A single tyrosine is the only aromatic residue in this site on bacterial small ribosomal subunit protein bS18. It lies in a loop, on a surface that also carries several aliphatic and basic side chains. The binder is a 121-residue nanobody (VHH), and residues are numbered sequentially along each chain, not by an antibody scheme.

Target sequence: MRRDKKRSRKRVCSFCVDKIEQVDYKDVNRLRRYISERGKILPRRISGNCAHHQRQLTRAIKRARALALLPYTAE

Starting nanobody sequence: EVQLVESGGGLVQPGGSLTLSCAASGFTFSSFTMAWYRQAPGKKRELVAGINPGGDKDYADSVKGRFTISRDNAKNSVYLQMNSLRAEDTAVYYCAALRLLRSTRGLKEYWGQGTLVTVSS

Co-folded model of the target and the binder:
Amino acid sequence: MRRDKKRSRKRVCSFCVDKIEQVDYKDVNRLRRYISERGKILPRRISGNCAHHQRQLTRAIKRARALALLPYTAE
Amino acid sequence: EVQLVESGGGLVQPGGSLTLSCAASGFTFSSFTMAWYRQAPGKKRELVAGINPGGDKDYADSVKGRFTISRDNAKNSVYLQMNSLRAEDTAVYYCAALRLLRSTRGLKEYWGQGTLVTVSS
Repeated sequence: MRRDKKRSRKRVCSFCVDKIEQVDYKDVNRLRRYISERGKILPRRISGNCAHHQRQLTRAIKRARALALLPYTAE
Repeated sequence: EVQLVESGGGLVQPGGSLTLSCAASGFTFSSFTMAWYRQAPGKKRELVAGINPGGDKDYADSVKGRFTISRDNAKNSVYLQMNSLRAEDTAVYYCAALRLLRSTRGLKEYWGQGTLVTVSS
């Protein structure tokens, strides 16, 4: 059973689990999960992503913001 | 009633240049992000360049420094200047209009029919 209070220590790269090869910048709801309330991209130690997907995620978030596809504030 | 009509495709030699145009109608052009995508045979459609309503631009790494996106809101048009063309730029190029739908948290997407660019010696 993996529902005790230590489940946060078992963060795994969700992109690897889902077998995602390229992080999609148009999947704005997924990207939003990795942005803090202050608008900072979560670091790997918080996100749990592997280095490969974290680089892609960072690029995808920046692209979505540049193209006005990611909301400025959470609503 | 929404239309995105691409033009300017054709055959060009490596190292050459082309300008693609996309004329839009049927929606509030100035509120949409405009983008160019391309799809080579047997490959997935990929982003080439985008430009948001405020004029901020983004490019795929493979075209950065060679391609320039621009928009003219008065003419409801978006352009792609393609310089230093290579064989790997051969694809059907699509104009797209994208906007975030806050109520559903999805994207509104409109697509053109595409224009073929062939880079061959």

All structures are predicted, and every outcome comes from comparing computed interfaces, not from measurement.

In the starting model, the nanobody's framework residues Tyr37 and Leu47 meet that tyrosine, target Tyr25. CDR1 and CDR2 engage the target between Arg63 and Ala68, while CDR3 reaches target Lys26, Asn29 and Leu69. Each design is built on, and compared with, the best sequence so far, termed the current lead.

The first mutant, L107I, is classified by the prediction as affinity-enhancing. In CDR3, Leu107 rests against target Lys26 and Leu69, and isoleucine keeps both contacts while adding target Val28. Moving the side-chain branch closer to the backbone probably fits this nonpolar patch better. L107I is carried forward.

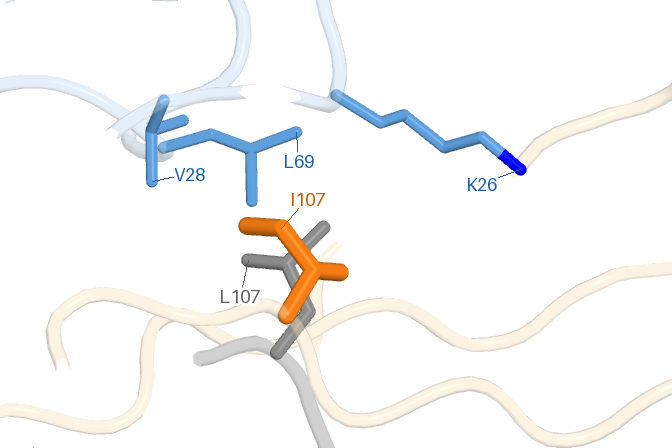
L107I with target Lys26, Val28 and Leu69, showing the old side chain in gray, the new one in orange and target residues in blue. Dashes in these pictures mark polar contacts in a single prediction; a bond that most other predictions lack is treated as absent in the text.

For N52K, the takeaway is that predicted binding deteriorates sharply. Asn52 of CDR2 hydrogen-bonds to the backbone of target Ala66 and lies against target Leu67 and Ala68. With lysine, the nanobody cannot be placed reliably. A long, charged side chain is probably unable to reproduce this short-range bond, and Asn52 stays.

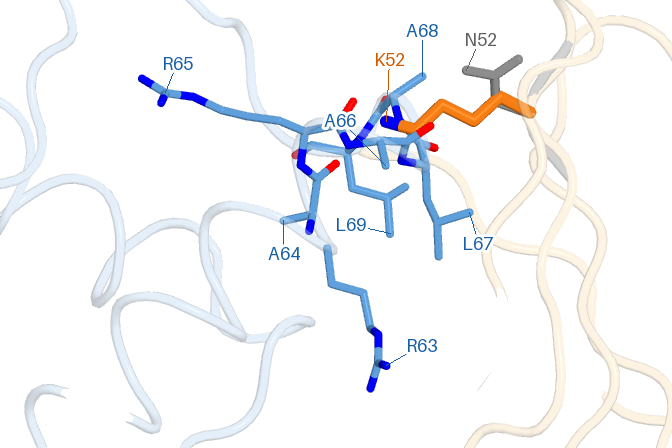
N52K laid onto the earlier design's pose, with target residues Arg63 through Leu69.

The modelled affinity conferred by Y59F roughly equals that of the current lead. Tyr59 of CDR2 only grazes target Arg63 in the lead, whereas Phe59 makes a backbone hydrogen bond to it. Elsewhere, binder Leu98 and Glu109 lose their packing against target Lys26. The hydroxyl appears dispensable, but the mutation is not kept.

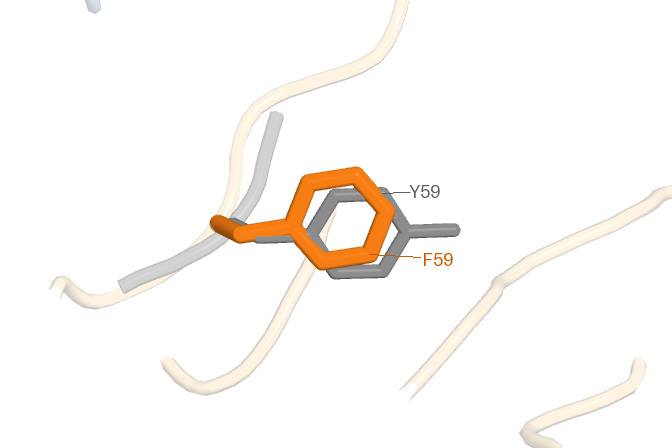
Y59F, with no target residue close enough to be drawn.

Computationally, the binder carrying T33Y binds far less favorably than the current lead. Thr33 of CDR1 sits against target Leu67 and hydrogen-bonds to its backbone. The mutant has no dependable pose, which suggests that an aromatic ring is too large for so close an approach to the target's main chain.

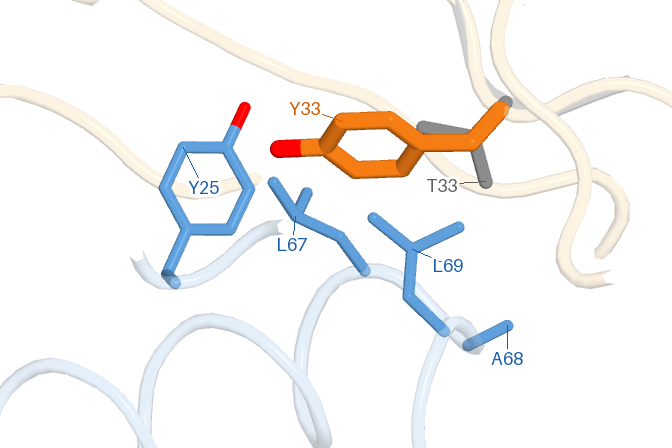
T33Y superimposed on the earlier pose, with target Tyr25, Leu67, Ala68 and Leu69.

The double mutant T33V+E109Q is predicted to be strongly affinity-reducing. Valine keeps the shape of binder Thr33 but lacks a hydroxyl to offer the backbone of target Leu67. In CDR3, glutamine removes the charge with which Glu109 forms a salt bridge to target Lys26. No trustworthy complex emerges, and either loss could be responsible.

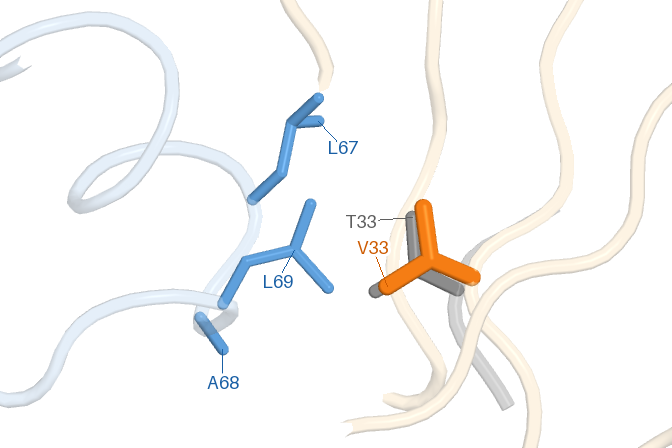
T33V with target Leu67, Ala68 and Leu69.

With G106T, predicted binding improves. Gly106 of CDR3 makes only marginal contact with target Val28 and Asn29, and threonine has no consistent target contact, so local interactions do not explain the gain. Elsewhere, target Arg59 gains a salt bridge from binder Asp58 and a backbone hydrogen bond from binder Tyr59. Binder Leu100 also reaches target Val28, while binder Leu98 stops packing against target Lys26. Replacing a flexible glycine may restrict the loop to a useful shape. G106T joins L107I in the current lead.

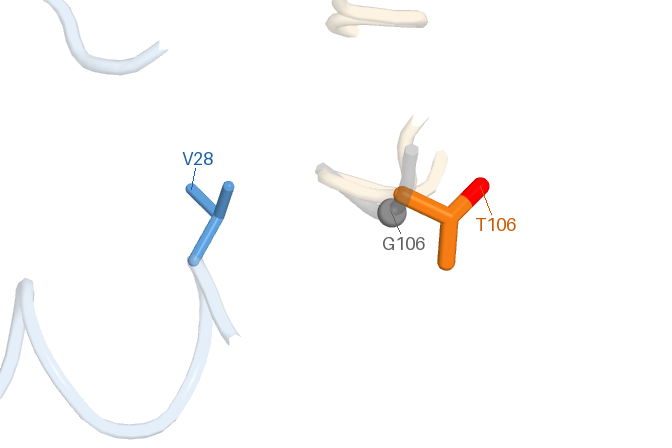
G106T with target Val28.

The affinity expected from N52R+R99S trails that of the current lead by a wide margin. Arginine replaces the CDR2 asparagine that bonds to the backbone of target Ala66, and serine replaces a CDR3 arginine that merely brushes target Leu69. The mutant's placement is uncertain. The resemblance to N52K points toward position 52, although R99S is not tested alone.

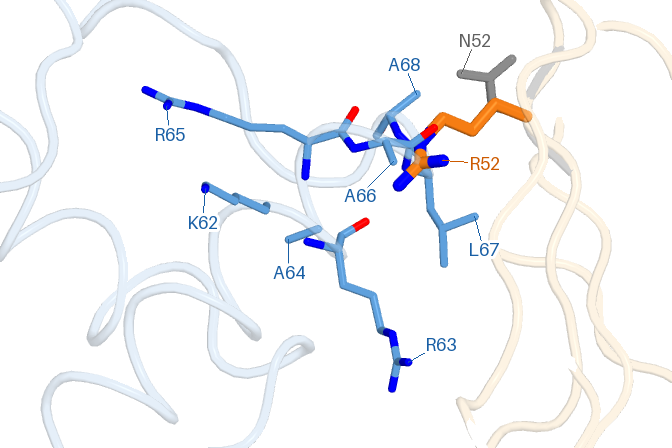
N52R laid onto the earlier pose, with target residues Lys62 through Ala68.

In the computed comparison, the binder carrying G50Y binds much less favorably than the current lead. Gly50 of CDR2 scarcely meets target Leu67. Tyrosine hydrogen-bonds to target Tyr25 and packs against it and target Leu67 and Leu69, but the nanobody now adopts a different pose. The glycine probably leaves room that the original arrangement needs, and the added contacts do not compensate.

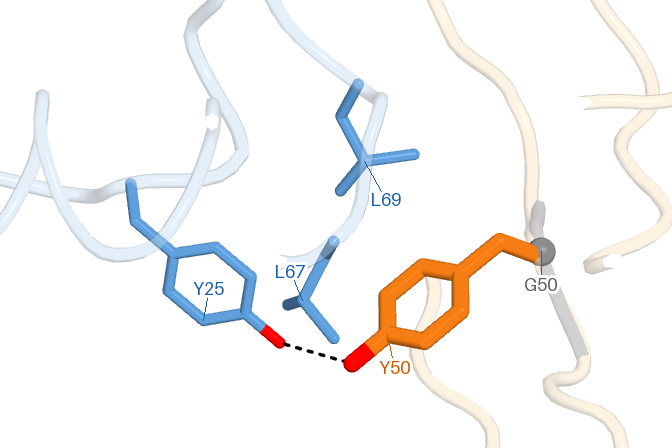
G50Y with target Tyr25, Leu67 and Leu69, the old binder laid onto the new pose.

Mutant G50L is classified computationally as strongly affinity-reducing. Leucine puts an aliphatic side chain where binder Gly50 lightly touches target Leu67, and no reliable pose results. Since both aromatic and aliphatic replacements fare badly, space seems to matter more here than hydrophobic matching.

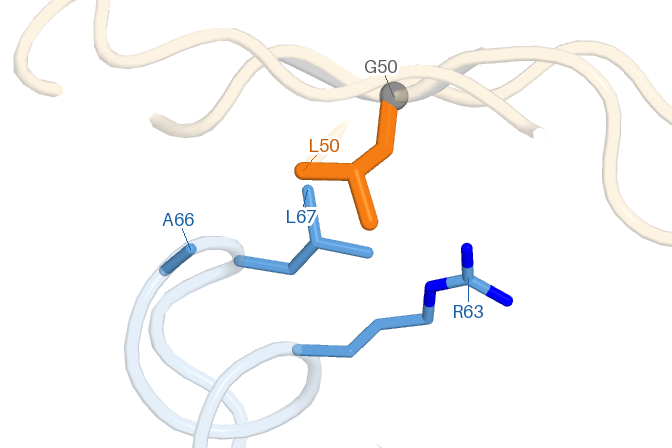
G50L superimposed on the earlier pose, with target Arg63, Ala66 and Leu67.

The result for L98K+L100F is that predicted binding deteriorates greatly. Both CDR3 leucines contact target Leu69 in the current lead, and Leu100 also covers target Val28 and Pro71. The mutant cannot be positioned with confidence. A charge beside this nonpolar patch or a rigid ring upon it could each be disruptive, and the pair does not distinguish them.

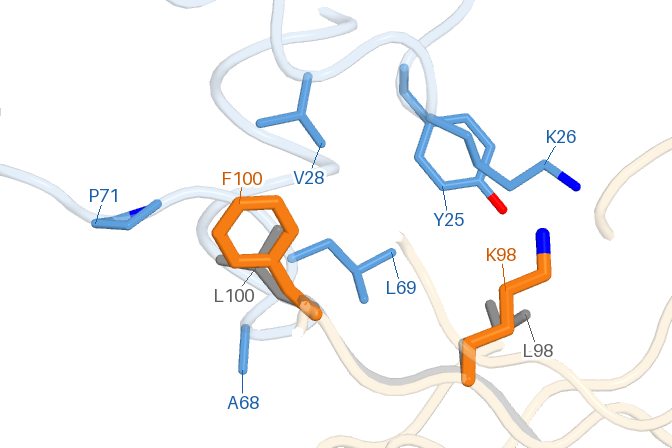
L98K+L100F laid onto the earlier pose, with target Tyr25, Lys26, Val28, Ala68, Leu69 and Pro71.

The computed affinity of T33D+L98F falls far below that of the current lead. Aspartate brings a negative charge to where binder Thr33 bonds with the backbone of target Leu67, and phenylalanine enlarges the CDR3 side chain resting on target Leu69. The complex is poorly defined. Burial of a carboxylate, crowding by the ring or both may account for this.

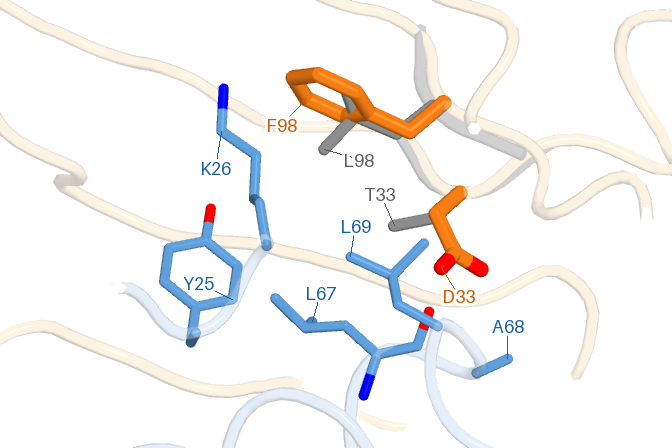
T33D+L98F overlaid on the earlier pose, with target Tyr25, Lys26 and Leu67 through Leu69.

Computationally, the binder carrying R102Q+E109Y binds far less well than the current lead. In CDR3, Arg102 only skims target Pro71, whereas Glu109 both packs against target Lys26 and pairs with its charge. The mutant yields no dependable pose. Loss of the salt bridge is a plausible cause, shared with T33V+E109Q, but neither design isolates it.

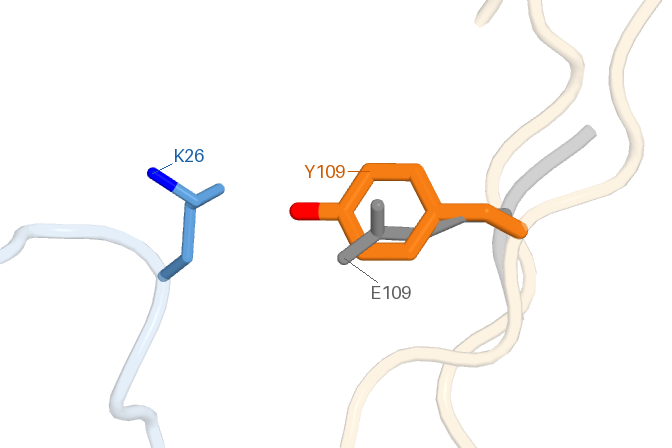
E109Y with target Lys26.

The predicted classification of I51V+T104Y is affinity-reducing. CDR2 position 51 has only slight contact with target Leu67, whether it holds isoleucine or valine. In CDR3, Thr104 makes a backbone hydrogen bond to target Asn29, which Tyr104 hardly reaches. The larger residue may shift the loop, though an effect of I51V cannot be excluded. Neither mutation is kept.

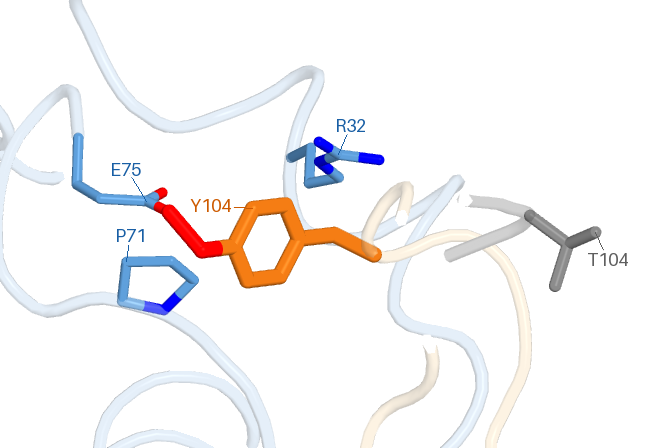
T104Y with target Arg32, Pro71 and Glu75, the old binder laid onto the new pose.

For N52K+D56Y, the conclusion is that modelled binding deteriorates severely. This CDR2 pair removes the bond from Asn52 to the backbone of target Ala66 and puts a ring in place of Asp56, which just reaches the same alanine. No reliable complex is obtained. N52K alone is very damaging in an earlier lead, so little can be inferred about D56Y.

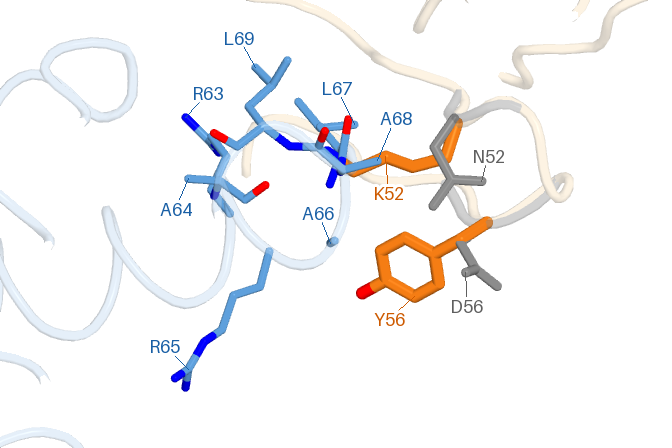
N52K+D56Y laid onto the earlier pose, with target residues Arg63 through Leu69.

The predicted affinity conferred by T33K+D56A lags far behind that of the current lead. Lysine replaces the compact CDR1 threonine bonded to the backbone of target Leu67, while alanine trims a CDR2 residue in marginal contact with target Ala66. The pose is again uncertain. Every design that alters Thr33 fares badly, making T33K the likelier cause.

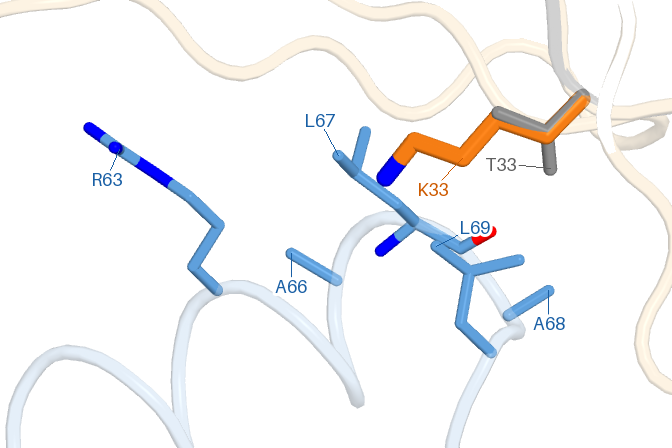
T33K overlaid on the earlier pose, with target Arg63 and Ala66 through Leu69.

In the prediction, the binder carrying D56T+R105L binds more favorably than the current lead. In CDR2, Thr56 packs against target Ala66, which aspartate only grazes. In CDR3, Arg105 hydrogen-bonds to the backbone of target Glu75 but lies against the like-charged target Arg32. Leucine gives up that bond, contacts target Val28 and Arg32, and makes a backbone hydrogen bond to target Asn29. Binder Leu98 also regains target Lys26. Relief of charge repulsion and better packing probably contribute, but neither mutation can be credited alone. Both are carried forward.

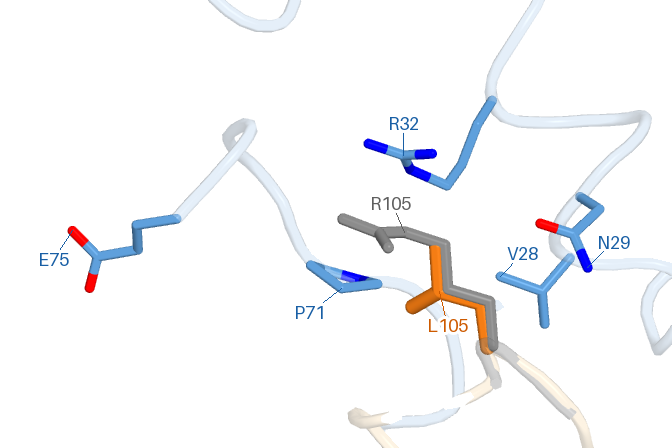
R105L with target Val28, Asn29, Arg32, Pro71 and Glu75.

Mutant L100W is predicted to be strongly affinity-reducing. Tryptophan touches the same target residues as the CDR3 leucine, namely Val28, Leu69 and Pro71. Further along the loop, however, Thr104 loses its backbone hydrogen bond to target Asn29, and Leu105 no longer rests on target Val28 and Arg32. The indole appears to keep its own contacts by displacing its neighbors.

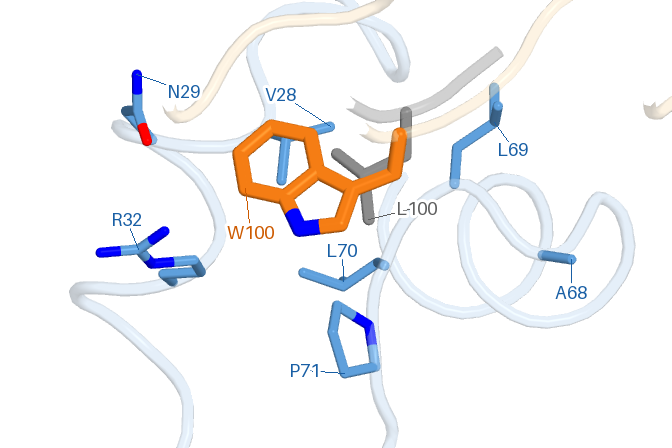
L100W with target Val28, Asn29, Arg32 and Ala68 through Pro71.

The takeaway for D58H is that expected binding deteriorates sharply. Asp58 of CDR2 forms a salt bridge with target Arg63 and lies against target Leu67. With histidine, the nanobody has no well-defined placement. A larger, mostly neutral ring presumably cannot replace the carboxylate as a partner for the arginine.

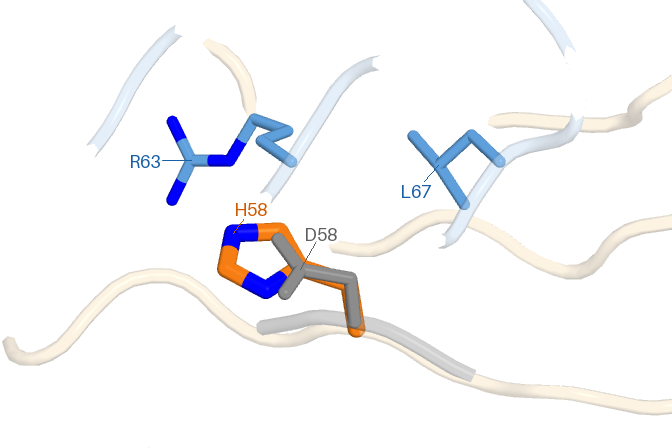
D58H laid onto the earlier pose, with target Arg63 and Leu67.

The best design in the series is D56T+R105L+G106T+L107I. It ranks far above the starting nanobody in predicted binding, and its interface is modelled with moderate confidence.

Final nanobody sequence: EVQLVESGGGLVQPGGSLTLSCAASGFTFSSFTMAWYRQAPGKKRELVAGINPGGTKDYADSVKGRFTISRDNAKNSVYLQMNSLRAEDTAVYYCAALRLLRSTLTIKEYWGQGTLVTVSS

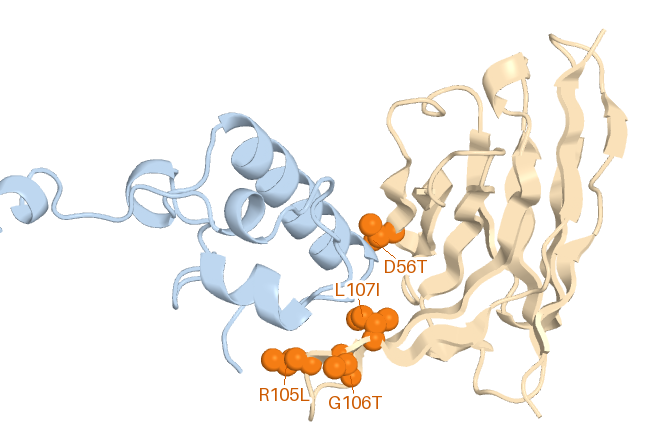
The whole final complex, with the target in pale blue, the binder in pale orange and the side chains that differ from the start as orange spheres.

Against this target, the predictions favor small residues around target Ala66 to Ala68. Binder Thr33 and Asn52 hydrogen-bond to the backbone there, Gly50 appears to provide clearance, and Thr56 adds packing. On the nonpolar patch of target Val28, Leu69 and Pro71, they favor medium-sized aliphatic side chains from CDR3, namely Leu98, Leu100, Leu105 and Ile107. Threonine is preferred over glycine at binder position 106, and the backbone at binder positions 104 and 105 bonds to target Asn29.

The favored model also pairs charges, binder Asp58 with target Arg63 and binder Glu109 with target Lys26, although only Asp58 is tested by a single mutation. In the framework, Tyr37 and Leu47 contact target Tyr25, and Lys44 pairs with target Glu21, but none of the three is varied. The predictions argue against bulky side chains at binder positions 33, 50 and 100, long basic ones at 52, and loss of the acid at 58. Less directly, paired mutations suggest keeping leucine at binder position 98, threonine at 104 and the acid at 109, and avoiding a positive charge beside target Arg32.